The surface this nanobody covers is mostly helical, with nonpolar side chains lying alongside positively charged ones. It belongs to a DM2 domain-containing protein from flowering plants (Mesangiospermae).

Target: MLPQRVKRAITENPKKLANLIDLANLPSTLREFVGQSQISRLGCFMRVWSYIKANNLQDPNNKNVVICDDKLRSILLGKPRVELAELPALIKLHFPKERK

Starting nanobody: QVQLQESGGGLVQAGGSLRLSCTTSGFDINSYAMSWFRQAPGEEREFVGAIVWPVGYADYADSVKGRFTISRDNAKNTFYLQMNSLKTEDTAVYYCAATQRDDPVSVGSYDYWGQGTQVTVSS

This is the structural model for those sequences.
């Protein structure tokens, strides 16, 4: 159903939302992945990167490629593999659109 | 021991440009997020922007987006803040900072700070 009420606290602080953090509309899969109700886009990327390193998900023959497990696929459009350079754009899709 | 040192601050006219440098030592840059913060007189330190290595993902406070760019020189362990179209409200002491924590926009996440470099934008 709907996420926790954290999104309302964030939307009630438009300066904070405009500057740094956009947590109001995280889908349940991303919130479950990061384990908290508020995170910046940068923090989310660091969390995903930490997960990749901790679970040894980089292709041993090409460290620029991530072999996605089921958990990563659930937040990366179902892709079975992604390049490291794609991750920022894929993670950014989970956040509401920026001012422009 | 981790060390950070800013340089490149100074006096510049509004509309001008300035590039700050943050020279780093004592850590593996692939393990850290590097951020720039600033503090105007009587204000708290505020987030300016950060870059997350190794893919170079960067994001910025809305007040500086489109005007400021973070970059690095891999050969010199140096990170830069290129500041263009400077405004008088950009006047502040600028700090570089490094963290391994996953909240790079929060001042409280940072264990390592430079000593700061003054940027003064005159009208």
């Amino acid at each position: 159903m709907l996420p926790q009420r954290v999104k309302r606290a964030i939307t009630e602080n438009p300066k904070k939302l405009a500057n740094l953090i956009d947590l109001a509309n995280l889908p349940s899969t991303l919130r479950e992945f990061v384990g908290q109700s508020q995170i910046s886009r940068l923090g989310c990327f660091m969390r995903v990167w930490s997960y990749i390193k901790a679970n040894n998900l980089q292709d041993p023959n090409n460290k620029n490629v991530v072999i996605c497990d089921d958990k990563l696929r659930s937040i990366l459009l179902g892709k079975p593999r992604v390049e490291l350079a794609e991750l920022p754009a894929l993670i950014k899709l989970h956040f509401p659109k920026e001012r422009k | 021991q981790v060390q950070l040192q800013e340089s490149g601050g100074g006096l510049v006219q509004a509309g001008g440009s300035l590039r700050l440098s943050c020279t780093t030592s004592g850590f593996d840059i692939n393990s850290y997020a590097m951020s720039w913060f600033r503090q105007a007189p009587g204000e708290e330190r505020e987030f300016v922007g950060a870059i997350v290595w190794p893919v170079g993902y960067a994001d910025y406070a809305d007040s500086v987006k489109g005007r400021f760019t973070i970059s690095r020189d891999n050969a010199k362990n140096t990170f830069y803040l290129q500041m263009n179209s400077l405004k008088t409200e950009d006047t502040a002491v600028y700090y570089c900072a490094a963290t391994q924590r996953d909240d790079p926009v929060s001042v409280g996440s940072y264990d390592y700070w430079g000593q700061g470099t003054q940027v003064t934008v005159s009208s």

Residues are numbered sequentially along each chain, not by an antibody scheme. All structures and binding effects here are computed, not measured. Each step makes one or two replacements in the working design, the best nanobody so far.

The first step pairs A50M in CDR2 with P104G in CDR3. A50 grazes target L42, while P104 rests against target L42 and M46. Is this variant predicted to be an improvement? No, it is a step backward, with no reliable placement on the target. Glycine may loosen a loop that proline stiffens, but methionine could share the blame.

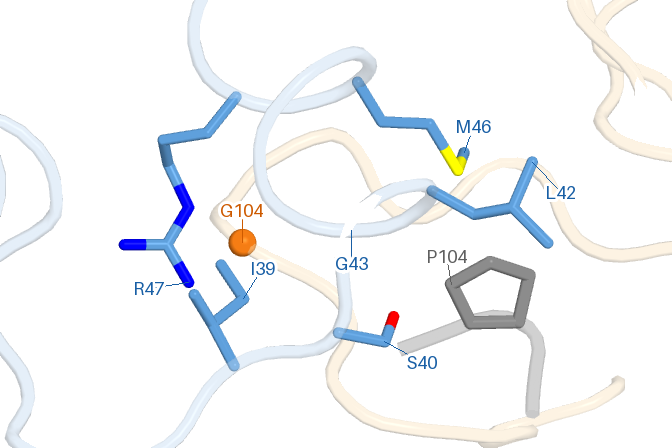
P104G, laid onto the earlier pose near target I39, S40, L42, G43, M46 and R47, with the old side chain gray, the new orange and the target blue. Here and below, any dashes link polar atoms that lie close in one sampled model; the text goes by what most predictions agree on, which may be fewer bonds.

In CDR3, D102 forms a salt bridge with target R47, and P104 meets target L42 and M46. Would one expect D102N with P104A to bind less well? Yes, weaker binding is expected. The pose is uncertain, and the cost of removing the charge cannot be separated from that of removing the ring.

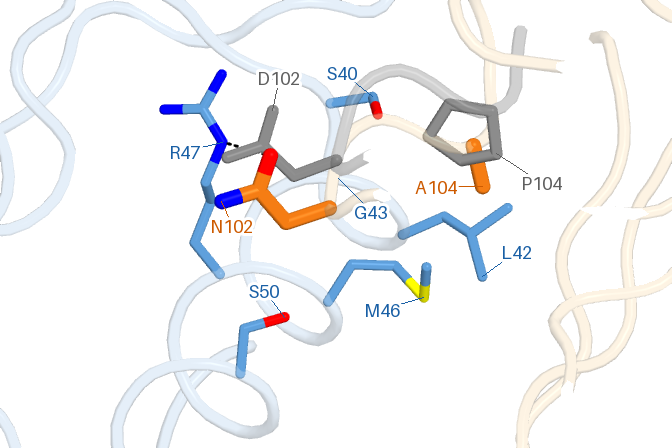
D102N and P104A near target S40, L42, G43, M46, R47 and S50.

Does P104H alone, replacing the proline on target L42 and M46, make the nanobody bind better? No, it is predicted to bind worse. No dependable contacts emerge, but the result suggests that proline's compact shape or backbone restraint matters here.

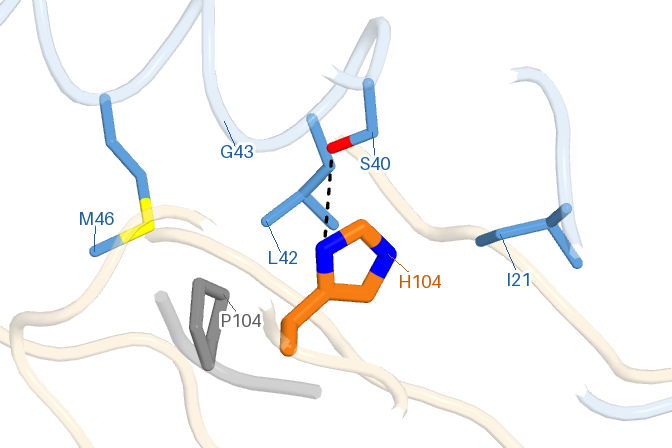
P104H near target I21, S40, L42, G43 and M46.

D59 in CDR2 forms a salt bridge with target R41 and, like P104, touches target L42. Does D59W with P104I improve or worsen binding? It greatly worsens predicted binding, leaving the pose unresolved. Bulky tryptophan cannot keep the salt bridge, which may compound the loss of proline.

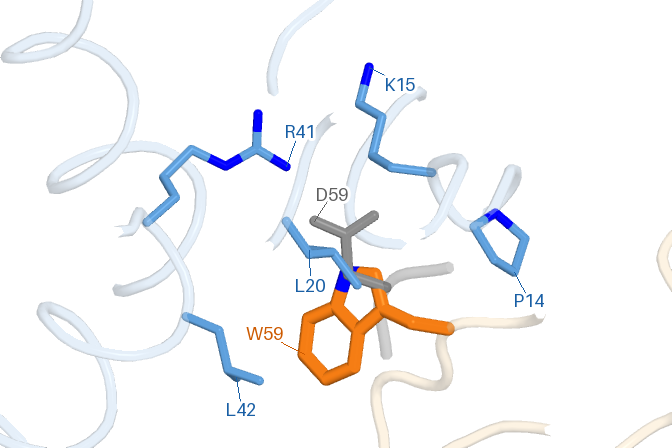
D59W near target P14, K15, L20, R41 and L42.

What is the impact of D102V, which removes the charge paired with target R47? Predicted binding is about the same, so aspartate stays. The pose shifts, valine lies against target M46 and R47, and binder D103 gains a hydrogen bond to target S40. These contacts may offset the missing salt bridge.

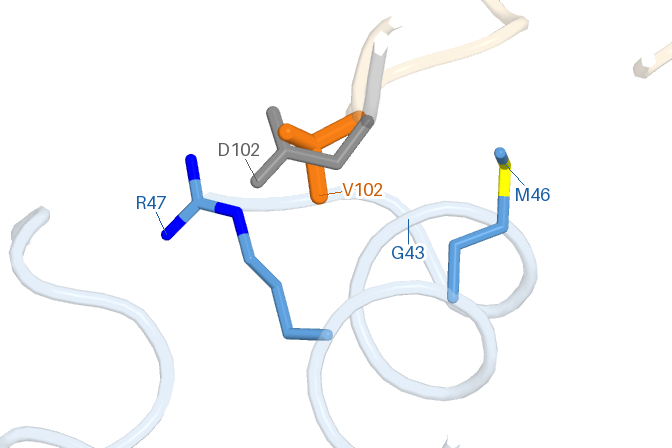
D102V near target G43, M46 and R47.

V52 in CDR2 nestles against target L42, F45 and M46. Does V52T cost us anything? No, modelled binding holds roughly level, though without a gain valine stays. Threonine loses L42 but keeps F45 and M46, probably because its branched shape resembles valine's.

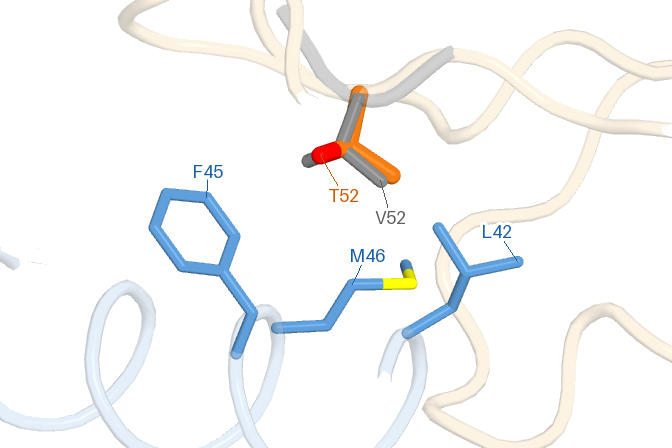
V52T near target L42, F45 and M46.

P104Q puts a flexible, polar side chain where proline meets target L42 and M46. Is it predicted to improve on the working design? No, it falls behind, and the complex cannot be modelled with confidence. Like histidine, glutamine presumably fails to reproduce proline's fit or rigidity.

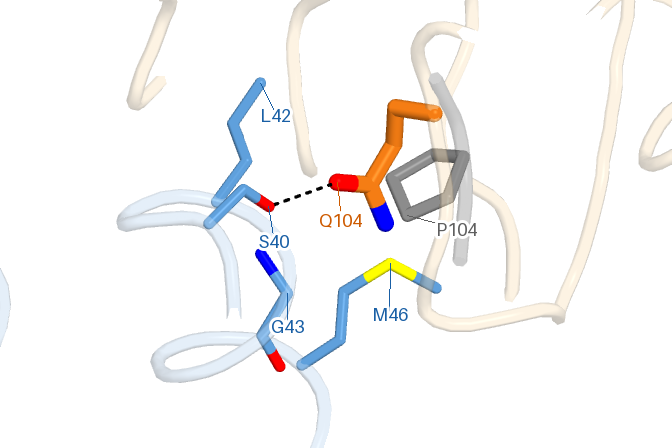
P104Q near target S40, L42, G43 and M46.

In CDR2, V55 touches target F45 and L84, while D59 pairs with target R41 and touches L42. Would one anticipate weaker binding from V55Y with D59Q? Yes, weaker binding is predicted. Tyrosine may crowd the site and glutamine gives up a charge, but without a trustworthy pose both explanations are tentative.

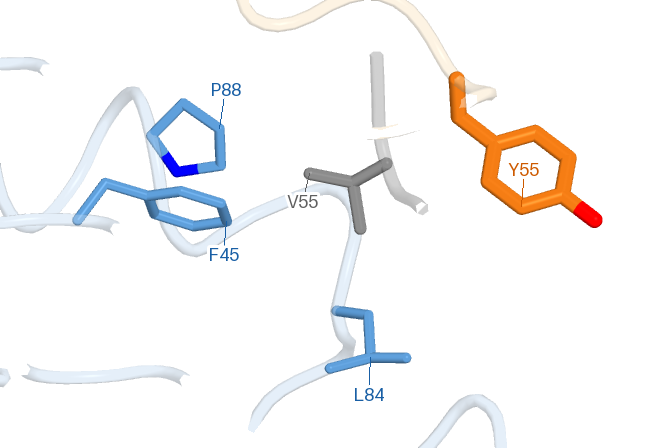
V55Y, laid onto the earlier pose near target F45, L84 and P88.

A33 in CDR1 sits against target M46, which Q100 in CDR3 only brushes. Does A33M with Q100T help? Yes, predicted binding goes up, and both replacements enter the working design. In a shifted pose, M33 reaches target L42, while T100 still only brushes M46. Binder F47, A50 and V55 gain contacts with target I21, L42 and W49, respectively, while binder V52, V55 and P104 lose theirs with target L42, L84 and M46. Methionine's longer nonpolar reach is a plausible benefit, but neither replacement is tested alone.

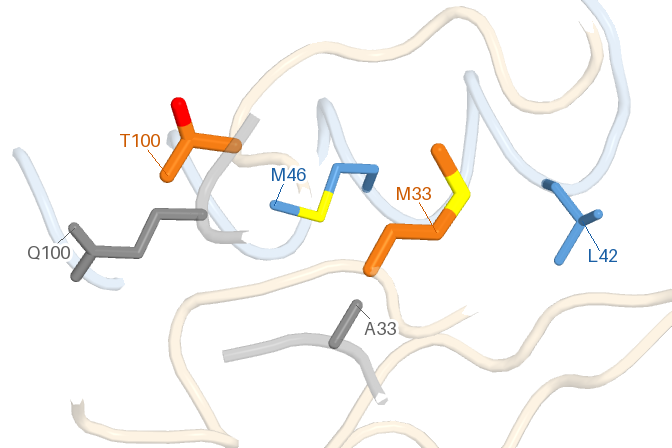
A33M and Q100T near target L42 and M46.

Binder P104 now lies against target I21, S40 and L42. Does P104S improve or worsen matters? It sharply worsens predicted binding, and no convincing pose appears. Serine is small too, so small size alone seems insufficient here.

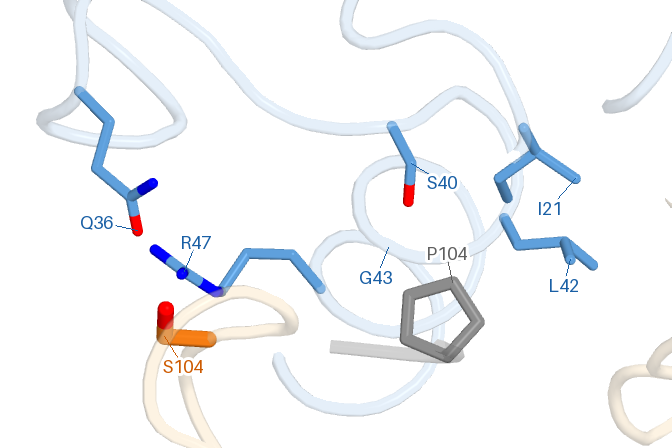
P104S, laid onto the earlier pose near target I21, Q36, S40, L42, G43 and R47.

S31 in CDR1 has a backbone hydrogen bond with target K53. What does S31D do to binding strength? Computed strength increases, and the replacement is kept. Aspartate forms a salt bridge with K53, a pairing of opposite charges that probably helps. Binder M33 also gains target M46 and binder V52 regains target L42, while binder V55 leaves target W49.

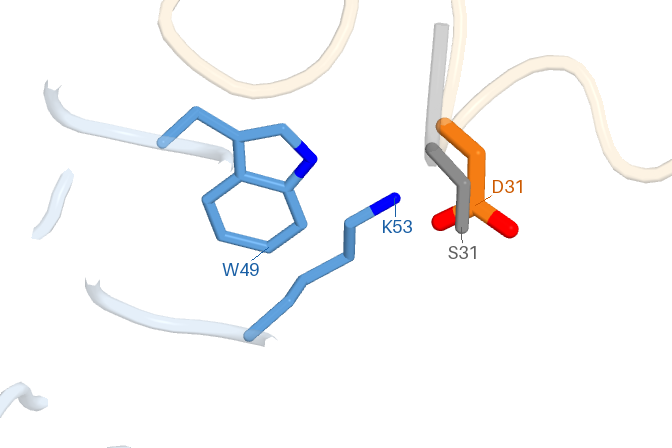
S31D near target W49 and K53.

P54 in CDR2 leans on target W49. Does P54V cost us anything? No, it gains predicted binding and joins the working design. Valine keeps W49 and adds target L84, while binder D31 gains a hydrogen bond to W49. A branched nonpolar side chain may cover this helical patch better than proline's ring.

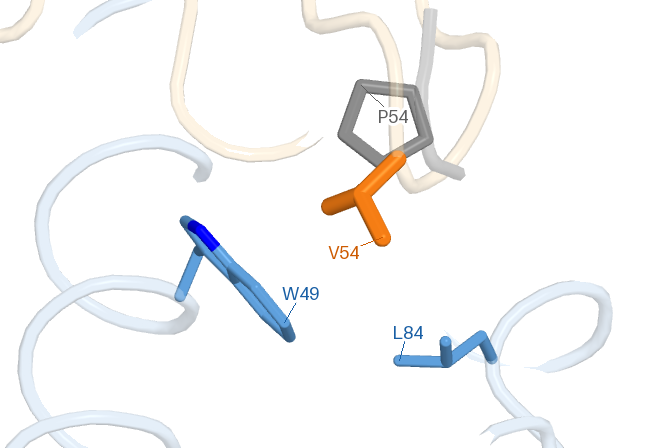
P54V near target W49 and L84.

T99 in CDR3 makes only glancing contact with target M46. Is T99D predicted to be an improvement? No, it is a large step backward. Aspartate hardly meets M46 either, but the pose shifts. Binder D31 loses its hydrogen bond to target W49, and binder A50 and V52 lose target L42. In exchange, binder V55 gains target L84 and binder D59 a salt bridge with target R41. The new charge may disturb the loop and so act indirectly.

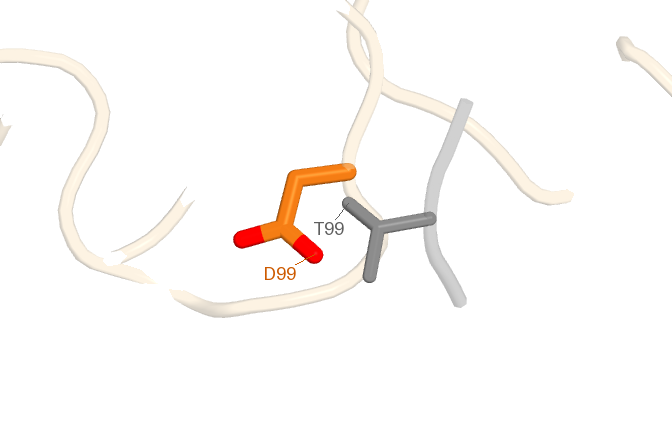
T99D, with no target residue close enough to draw.

N30 in CDR1 has a backbone hydrogen bond with target W49. Would one expect N30D to bind less well? No, comparable binding is expected, and asparagine stays. The bond persists, probably because it does not depend on this side chain.

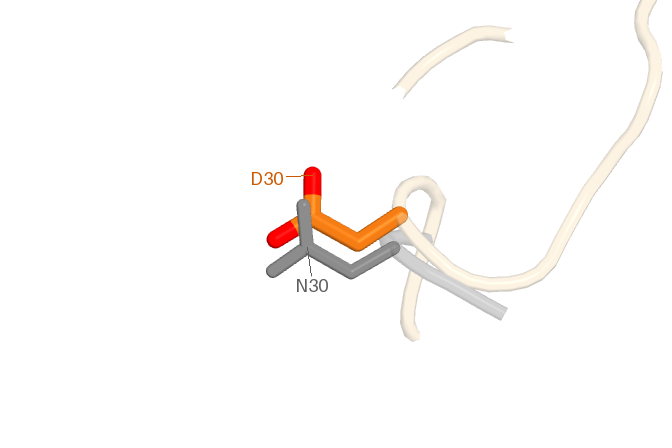
N30D, with no target residue near enough to show.

Binder P104 at this point touches target S40 and L42. Does P104F make the nanobody bind better? No, it is predicted to bind far worse. Phenylalanine keeps both contacts, and binder V55 trades target L87 for L84. However, binder D31 loses its hydrogen bond to target W49, and binder A50 loses target L42. Touching the same neighbors apparently cannot substitute for proline's geometry.

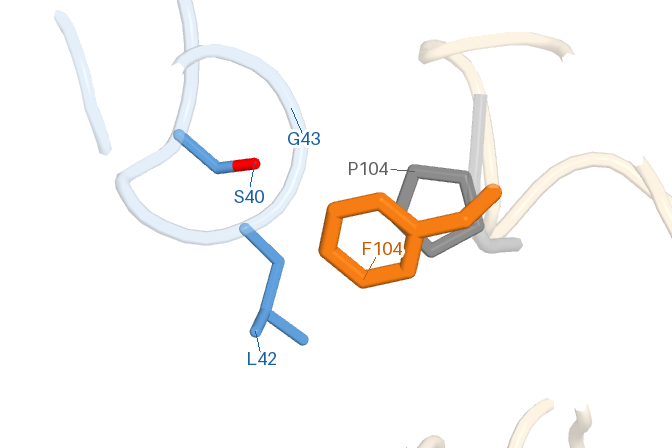
P104F near target S40, L42 and G43.

Y57 in CDR2 spreads over target R41, L42, F45, P88 and K92, while binder D102 touches target G43 and pairs with R47. Does Y57Q with D102M improve or worsen binding? It worsens predicted binding. Glutamine keeps only L42 and P88, and methionine meets target I39, G43 and R47 without a salt bridge. Binder A50 and P104 lose target L42, though P104 gains target I21. Since D102V was tolerated earlier, losing the broad aromatic ring is the likelier cause, but this step does not isolate it.

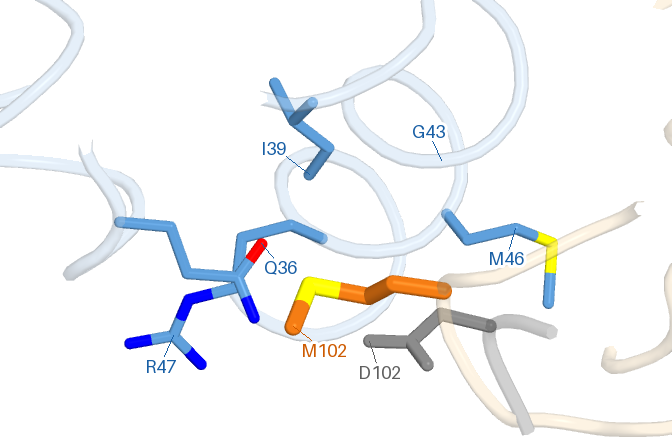
D102M near target Q36, I39, G43, M46 and R47.

Y32 in CDR1 and T99 in CDR3 both just skim target M46. What is the impact of Y32F with T99P? Predicted binding strength drops steeply. With the pose in doubt, contacts cannot explain why. Proline may distort CDR3, or tyrosine's hydroxyl may be missed.

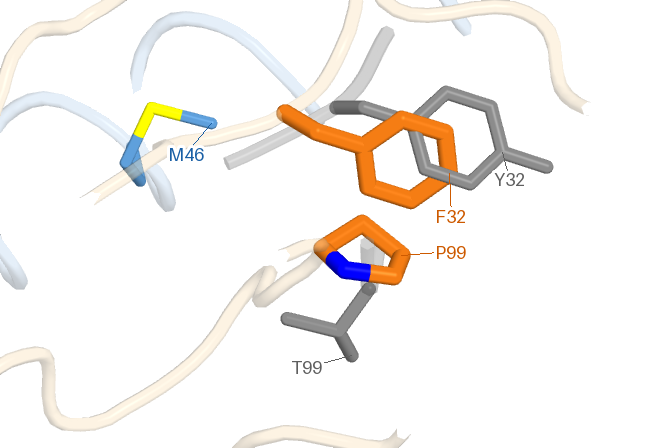
Y32F and T99P near target M46.

The best design overall carries S31D, A33M, P54V and Q100T. It is predicted to bind far better than the start, with moderate confidence in its modelled interface.

Final nanobody: QVQLQESGGGLVQAGGSLRLSCTTSGFDINDYMMSWFRQAPGEEREFVGAIVWVVGYADYADSVKGRFTISRDNAKNTFYLQMNSLKTEDTAVYYCAATTRDDPVSVGSYDYWGQGTQVTVSS

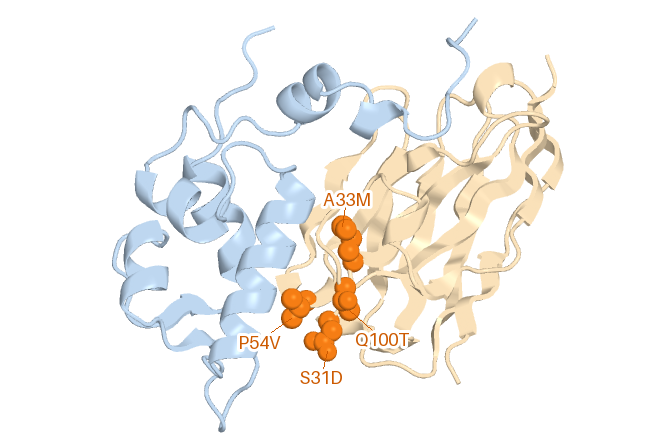
The whole final complex, with the target pale blue, the binder pale orange and side chains that differ from the start as orange spheres.

Against this target, the predictions favor nonpolar cover for the helical patch around L42, F45, M46, W49 and L84. The binder supplies it with methionine at 33 (tested only alongside T100), valines at 52, 54 and 55, and a broad tyrosine at 57. They also favor aspartate at binder position 31, near target K53 and hydrogen bonded to target W49 in the final model. There is some latitude elsewhere in the binder: threonine at 52, valine at 102 and aspartate at 30 each come out about even when tried.

The predictions favor keeping binder P104, since every variant that replaces it fares worse, and keeping binder T99 despite its slight contact. They argue against aspartate at 99 and, less firmly because the evidence comes from paired replacements, against proline there, added bulk at 55 or 59, and loss of the aromatic ring at 57.